# Interface edits in a minibinder for acyl carrier protein

The target was a bacterial acyl carrier protein.

Target sequence: MNELDEQLKDFLIEKSSEILKINEEEVEWEADLDEYGFESMKINKLCLDLNKAFGIEIRPAIFLEYTSLSEFGDYLKKTFYQKVESVLLT

Starting binder sequence: SKEVQRKIALFTKGIAHAEAPVKAEGIKDPVVDALIKEAKELLAQLKEAAGEPKAAELIEKTTVVGRKTHVGIAEILYDNAINN

The predicted pose of the binder on its target:
């Protein structure tokens, strides 16, 4: 796992733990978001927070295709690489 | 079985969690109504089928319908947040 992968994972885990109000170690990187509390309001909050942090525009509908933080993180790196890199590695 | 009852309880809570923010924000939207109706109809079918072989098939549908409901309502909340 390279530095960007590690930084993005840490970032998404931290954001998820804040939204879910659980400890970071309780966030399941590979598990389906449905399994551990990401309901409508939290999905919306995650999107708004990430859009603000990275200067991007993702919508909740993307979670029909990407069902874990791991899959979603891969999507962010592939689609918004420059934005993600500039925020996390600078 | 206890597994079926557990899934019924979880799906019931999921529907409540989807409805609560829509009500709190005063959102009136036919898409939300359709999503909640579909989810509640599936819940009713699962409760009726509890103890029958087809309950397993209905439980698998709750995963799909549950995700569709939460994501669909999240879309509406997202639009409301960015337009207000």
């Amino acid at each position: 796992m390279n530095e960007l992968d590690e930084q993005l994972k840490d970032f998404l885990i931290e954001k998820s733990s804040e939204i879910l109000k659980i400890n970071e170690e309780e966030v399941e990187w590979e598990a389906d978001l449905d399994e551990y509390g990401f309901e409508s309001m939290k999905i919306n909050k995650l999107c708004l927070d990430l859009n603000k942090a990275f200067g991007i525009e993702i919508r909740p509908a993307i979670f029909l295709e990407y069902t874990s933080l791991s899959e979603f993180g891969d999507y962010l790196k592939k689609t918004f690489y420059q934005k993600v890199e500039s925020v996390l590695l600078t | 079985s206890k597994e079926v009852q557990r899934k019924i309880a979880l799906f019931t809570k999921g529907i409540a969690h989807a409805e609560a923010p829509v009500k709190a924000e005063g959102i009136k939207d036919p898409v939300v109504d359709a999503l909640i109706k579909e989810a509640k109809e599936l819940l009713a079918q699962l409760k009726e089928a509890a103890g029958e072989p087809k309950a397993a098939e209905l439980i698998e549908k709750t995963t799909v319908v549950g995700r569709k409901t939460h994501v669909g309502i999240a879309e509406i909340l997202y639009d409301n947040a960015i337009n207000n």

All structures and binding effects here are computed estimates, which would need confirming by experiment.

## Helix 3 along the target surface

Step 1 tested H70F in the binder's helix 3. His70 lay against the target's Glu39 and hydrogen-bonded to Ser40 through both side chain and backbone. Next to the parent (the best design so far, here the starting one), the variant was predicted to bind about equally well, and the edit was not kept. Phe70 retained the Glu39 packing and the backbone bond, while the binder's Arg6 gained a salt bridge to the target's Glu35. The histidine's side-chain bonds appeared to be either dispensable or compensated.

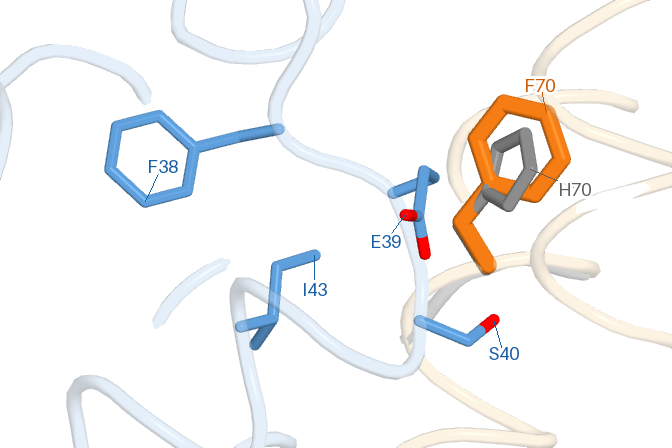
H70F beside the target's Phe38, Glu39, Ser40 and Ile43, with the old side chain gray, the new one orange and target residues blue. The close-ups each come from a single predicted structure, whose polar contacts are dashed; the text goes by what most predictions agree on, which may be fewer bonds.

Step 2 made A81F near the end of helix 3, where Ala81 only grazed the target's Leu48. Predicted binding came out about equal to the parent's, and alanine stayed. Phe81 did pack against Leu48, but hydrophobic contact at this outer edge apparently added little.

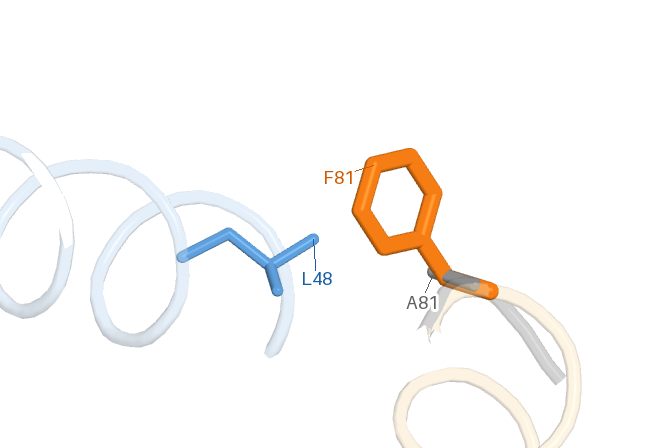
A81F and the target's Leu48.

Step 3 combined R67L+E75D. The binder's Arg67 formed salt bridges with the target's Asp32 and Asp34 and rested on Leu64 and Thr67. Its Glu75 paired with the target's Arg59, packed along Arg59 to Ala61 and bonded to the Ala61 backbone. This form performed worse than the parent in the prediction. Asp75 preserved the salt bridge and backbone bond, whereas Leu67 stayed near the aspartates with no charge to offer them. Hydrogen bonds from the binder's His70 and Tyr78 also dropped out. The missing positive charge was a plausible cause, though the shorter acid may have contributed.

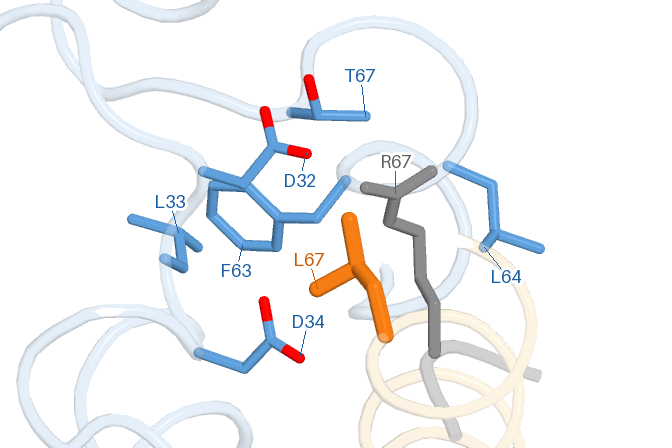
R67L with the target's Asp32, Asp34, Phe63, Leu64 and Thr67.

Step 4 introduced V71F. The binder's Val71 sat on a nonpolar patch made by the target's Ala61, Phe63 and Leu64. The predicted effect was much weaker binding. No reliable bound arrangement emerged, suggesting that a phenyl ring was too large for the space the valine filled.

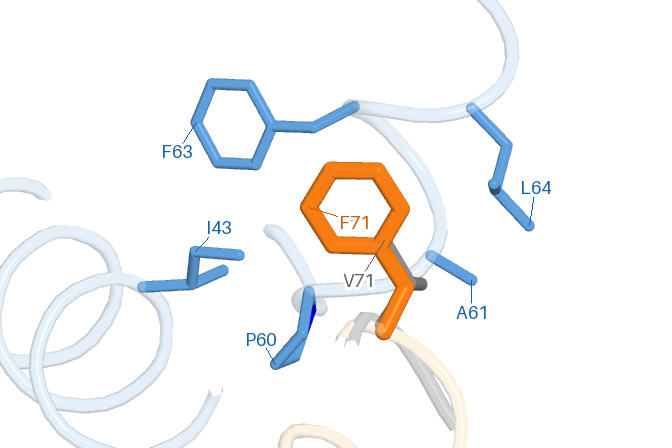
V71F among the target's Ile43, Pro60, Ala61, Phe63 and Leu64.

Step 5 tried L77I, where the binder's Leu77 packed against the target's Ser40 and Asn44. When modelled, the edit hurt binding. Ile77 only brushed Ser40, Met41 and Asn44, and the binder's His70 lost its bond to the Ser40 backbone. Isoleucine branches closer to the main chain than leucine, which probably left less of its bulk within reach of the target.

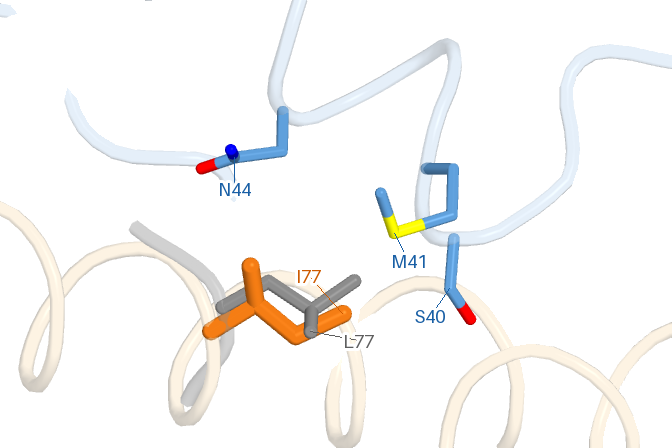
L77I facing the target's Ser40, Met41 and Asn44.

Step 6 paired R67Q+D79M. Both original binder residues made salt bridges, Arg67 with the target's Asp32 and Asp34, and Asp79 with its Arg59. One would expect this variant to bind more weakly than the parent. Gln67 hydrogen-bonded to the target backbone at Asp34 and Phe63, Met79 lay against Arg59, and the binder's His70 lost hydrogen bonds to Ser40. Neutral contacts seemed a poor exchange for charge pairs, although the cost could not be divided between the edits.

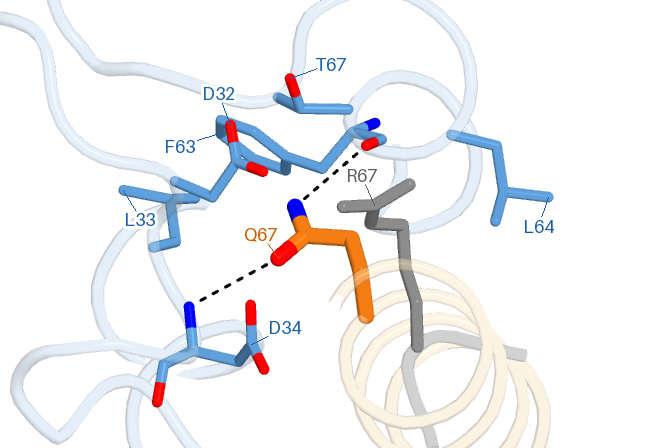
R67Q near the target's Asp32, Asp34, Phe63, Leu64 and Thr67.

## Around the target's Ser40 and Pro60

Step 7 made A18I+V71G. Ala18, in the binder's helix 1, had marginal contact with the target's Ser40, while Val71 covered Ala61, Phe63 and Leu64. Next to the parent, the variant was predicted to bind far worse. It could not be placed on the target with confidence. Glycine removes the side chain and tends to loosen a helix, which may have been enough, but crowding by Ile18 was also possible.

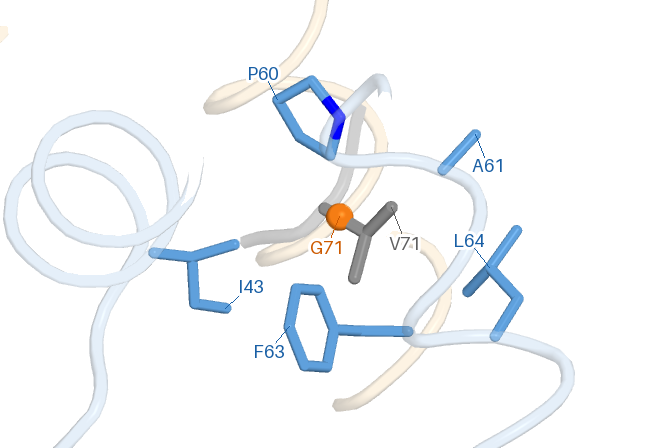
V71G with the target's Ile43, Pro60, Ala61, Phe63 and Leu64.

Step 8 tested Y78E. The binder's Tyr78 packed on the target's Cys47, Leu48, Arg59 and Pro60, and made hydrogen bonds with Asn44, Asn51 and the Ile58 backbone. Computed binding came out weaker than for the parent. Glu78 managed only a hydrogen bond to Asn44, and the neighboring Leu77 lost its packing on that residue. The site probably suited tyrosine because it could use both a broad ring and a polar tip.

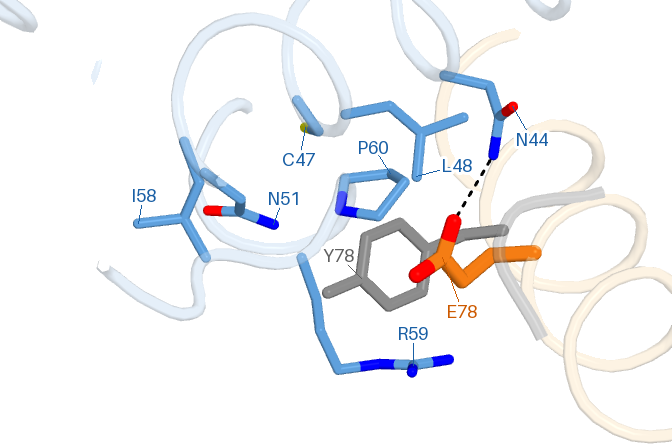
Y78E surrounded by the target's Asn44, Cys47, Leu48, Asn51, Ile58, Arg59 and Pro60.

Step 9 combined K68Q+A74L in helix 3. Lys68 scarcely reached the target's Leu64, whereas Ala74 was tucked against Ser40, Ile43 and Pro60. In the prediction, this form performed far worse than the parent. No dependable complex was found. A leucine forced into an alanine-sized space was the more obvious explanation, though neither edit was tried alone.

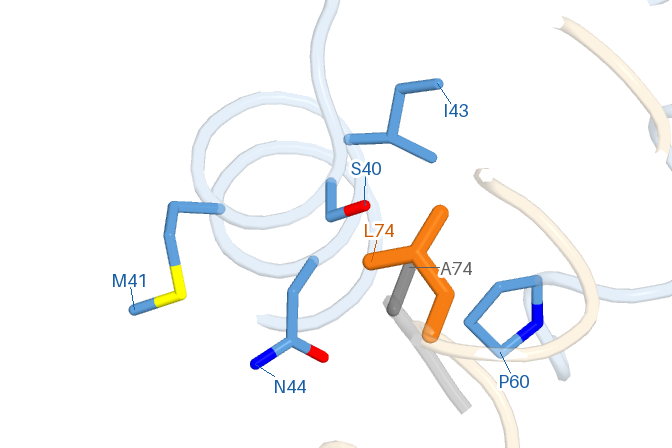
A74L against the target's Ser40, Met41, Ile43, Asn44 and Pro60.

Step 10 introduced V71D at the binder valine resting on the target's Ala61, Phe63 and Leu64. The expected effect was that binding became much weaker. The model again failed to settle on a bound position. Aspartate is close to valine in size, so the likely problem was burying a charge against nonpolar groups.

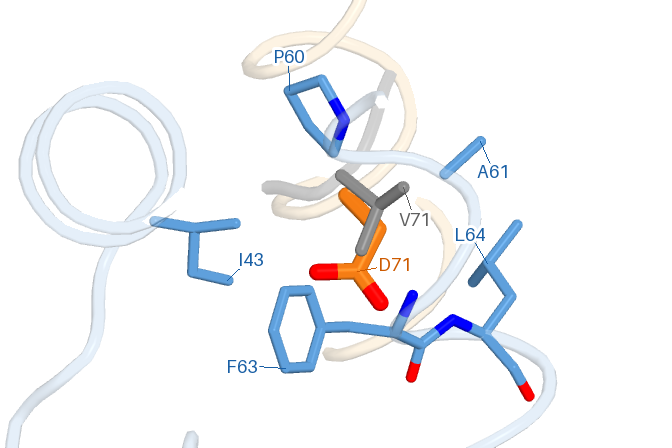
V71D beside the target's Ile43, Pro60, Ala61, Phe63 and Leu64.

Step 11 made R67Y+V71G, replacing the binder arginine paired with the target's Asp32 and Asp34, along with the valine on the Ala61 patch. The computed evaluation showed the pair hurting binding badly. There was no trustworthy binding geometry to inspect, and either loss could have mattered. Still, every variant that replaced Val71 had fared this way, consistent with a need for a modest hydrophobic side chain.

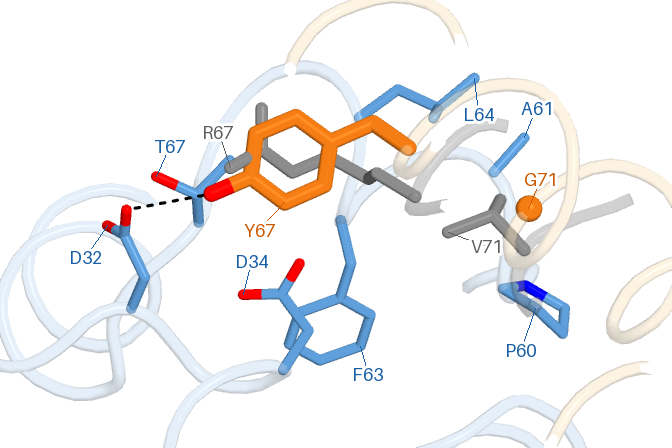
R67Y+V71G with the target's Asp32, Asp34, Pro60, Ala61, Phe63, Leu64 and Thr67.

Step 12 paired A74G+L77P. The binder's Ala74 contacted the target's Ser40, Ile43 and Pro60, and Leu77 contacted Ser40 and Asn44. One would expect the variant to bind far more weakly than the parent, which was still the starting design. No convincing complex was obtained. Glycine and proline both destabilize helices, so the pair may have distorted helix 3 as well as removing packing.

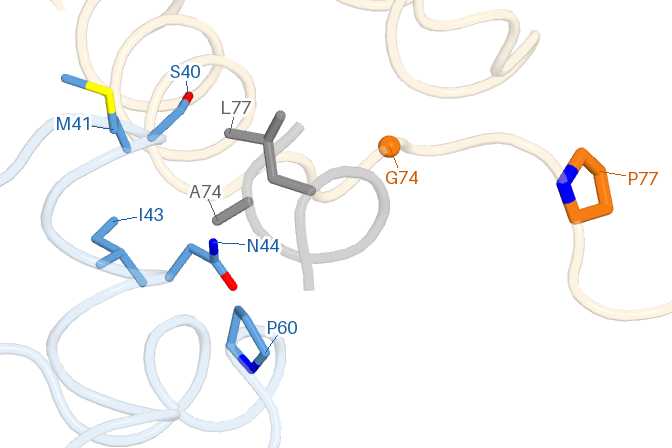
A74G+L77P laid onto the earlier design's pose, near the target's Ser40, Met41, Ile43, Asn44 and Pro60.

## Helices 1 and 3 facing the target's Asp34 to Asn44

Step 13 tested L10K in the binder's helix 1, where Leu10 had no consistent contact with the target. Next to the parent, the variant was predicted to bind better, and it became the new parent. Lys10 formed a salt bridge with the target's Glu35, although the binder's Arg67 lost its packing on Leu64. A long, positive side chain apparently put an idle position to use by reaching the target's acidic surface.

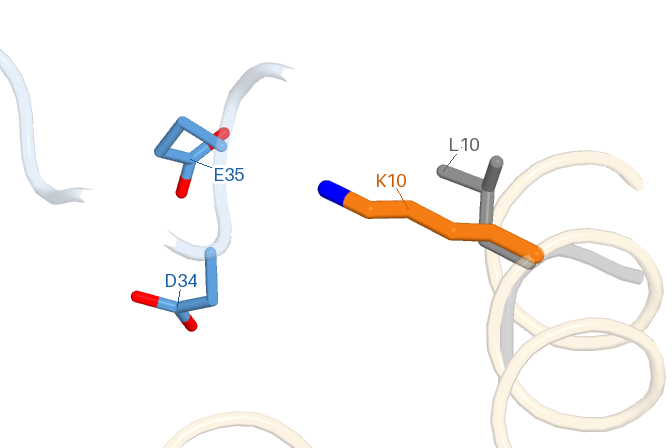
L10K with the target's Asp34 and Glu35.

Step 14 combined H17N+H70F. Both binder histidines, one in helix 1 and one in helix 3, lay against the target's Glu39, and His70 also bonded to Ser40. Predicted binding came out much weaker than for the L10K parent. Asn17 made no lasting contact, while Phe70 packed on Asp34, Glu39 and Ile43 and kept the backbone bond to Ser40. Since H70F alone had been neutral in the starting design, suspicion fell on the loss of the ring at position 17.

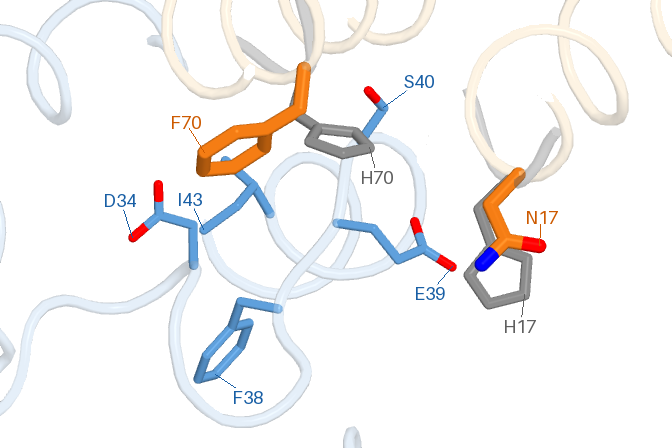
H17N+H70F near the target's Asp34, Phe38, Glu39, Ser40 and Ile43.

Step 15 made I73S+L77V in helix 3. Ile73 packed on the target's Ser40, and in this parent Leu77 covered Ser40, Met41 and Asn44. The modelled form performed far worse than the parent. Ser73 hydrogen-bonded to Ser40, but Val77 reached only Met41. The binder's Ala74 gained backbone bonds as His70 and Tyr78 lost hydrogen bonds. The new polar contacts probably could not make up for shrinking both hydrophobic side chains.

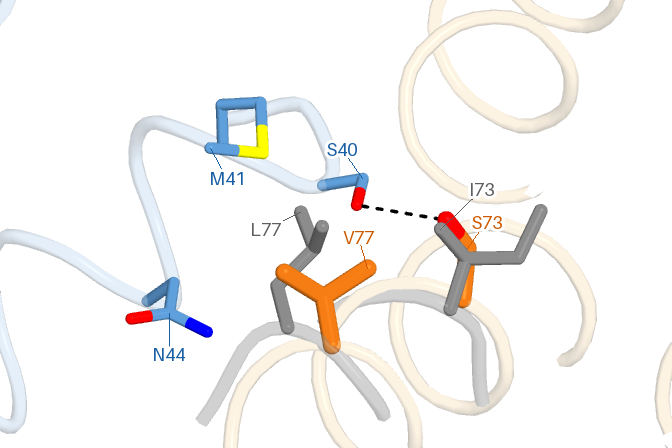
I73S+L77V facing the target's Ser40, Met41 and Asn44.

Step 16 paired A50K+H70F. Ala50 lay in a binder loop without regular target contact, and His70 still met the target's Glu39 and Ser40. The predicted effect was stronger binding, and both edits were carried forward with L10K. Lys50 stayed off the target, while Phe70 packed on Asp34 and Glu39 and retained the backbone bond to Ser40. The binder's Lys7 gained a salt bridge to Glu35, and Val71 lost contact with Phe63. Extra positive charge near an acidic target may have helped, as may the new packing, but neither edit could be credited alone.

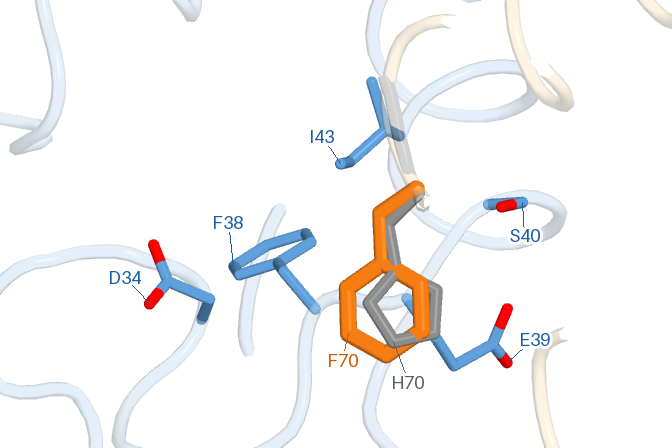
H70F with the target's Asp34, Phe38, Glu39, Ser40 and Ile43.

Step 17 tried G14Q+H17N in helix 1. Gly14 made no stable target contact, and His17 rested on the target's Glu39. In the model, the pair hurt binding severely. Gln14 just grazed Asp34, Asn17 still packed on Glu39, and the binder's Phe70 gained contact with Phe38, Ser40 and Ile43. The salt bridge from its Lys7 to Glu35 disappeared, hinting at a shift of helix 1, but the contacts did not explain so large a drop.

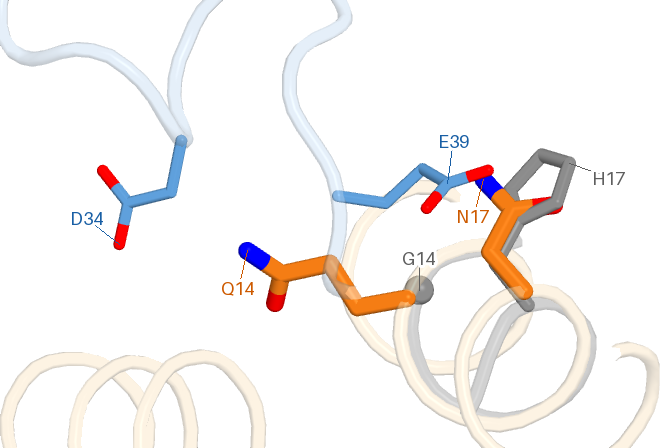
G14Q+H17N beside the target's Asp34 and Glu39.

Step 18 combined G14Q+E48K, in the binder's helices 1 and 2. Neither Gly14 nor Glu48 touched the target consistently. One would expect this variant to bind far more weakly than the parent, so it was dropped. Gln14 again skimmed the target's Asp34, and Lys48 made no steady contact. The binder's His17 lost its packing on Glu39, while Phe70 picked up Ile43 and Val71 regained Phe63. A side chain at position 14 may have disturbed how helix 1 sat, although G14Q was never tested alone.

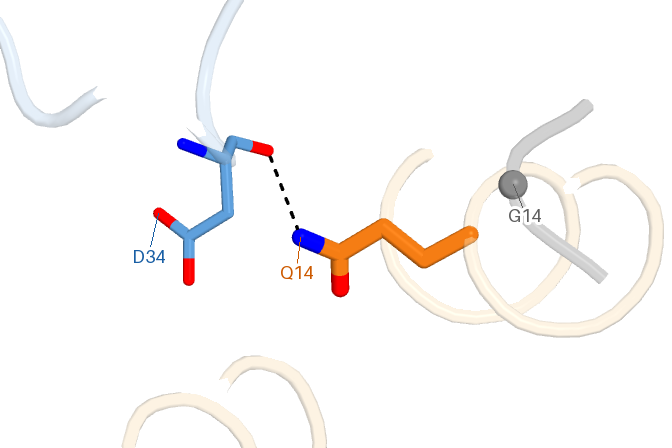
G14Q and the target's Asp34.

## The interface as a whole

The best design overall came from step 16 and carried L10K+A50K+H70F. It was predicted to bind far better than the starting design, with a confidently modelled interface.

Final binder sequence: SKEVQRKIAKFTKGIAHAEAPVKAEGIKDPVVDALIKEAKELLAQLKEAKGEPKAAELIEKTTVVGRKTFVGIAEILYDNAINN

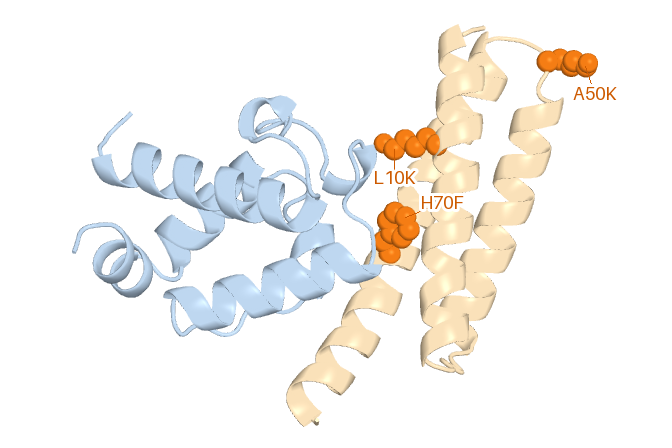
The whole final complex, with the target pale blue, the binder pale orange and the side chains that differ from the start as orange spheres.

The predictions favored an intact helix 3 with closely fitted nonpolar residues. Binder position 71 suited valine against the target's Ala61 and Leu64, and position 74 suited alanine against Ser40, Ile43 and Pro60. Ile73 and Leu77 covered the surface around the target's Ser40, while Tyr78 supplied both a ring and hydrogen bonds near Cys47, Asn51 and Pro60. Position 70 accepted histidine or phenylalanine.

Around that core, the predictions favored complementary charges. The binder's Lys7 and Lys10 met the target's Glu35, its Arg67 met Asp32 and Asp34, and its Glu75 and Asp79 met Arg59. L10K was the only edit shown to improve predicted binding on its own.

In the predictions, the clearest things for a binder to avoid were bulk or negative charge at 71, a side chain branched near the backbone at 77, and an acid in place of Tyr78. Evidence from paired edits also argued against removing the charge at 67, enlarging Ala74, shrinking Ile73, putting glycine or proline into helix 3, or replacing Gly14 or His17.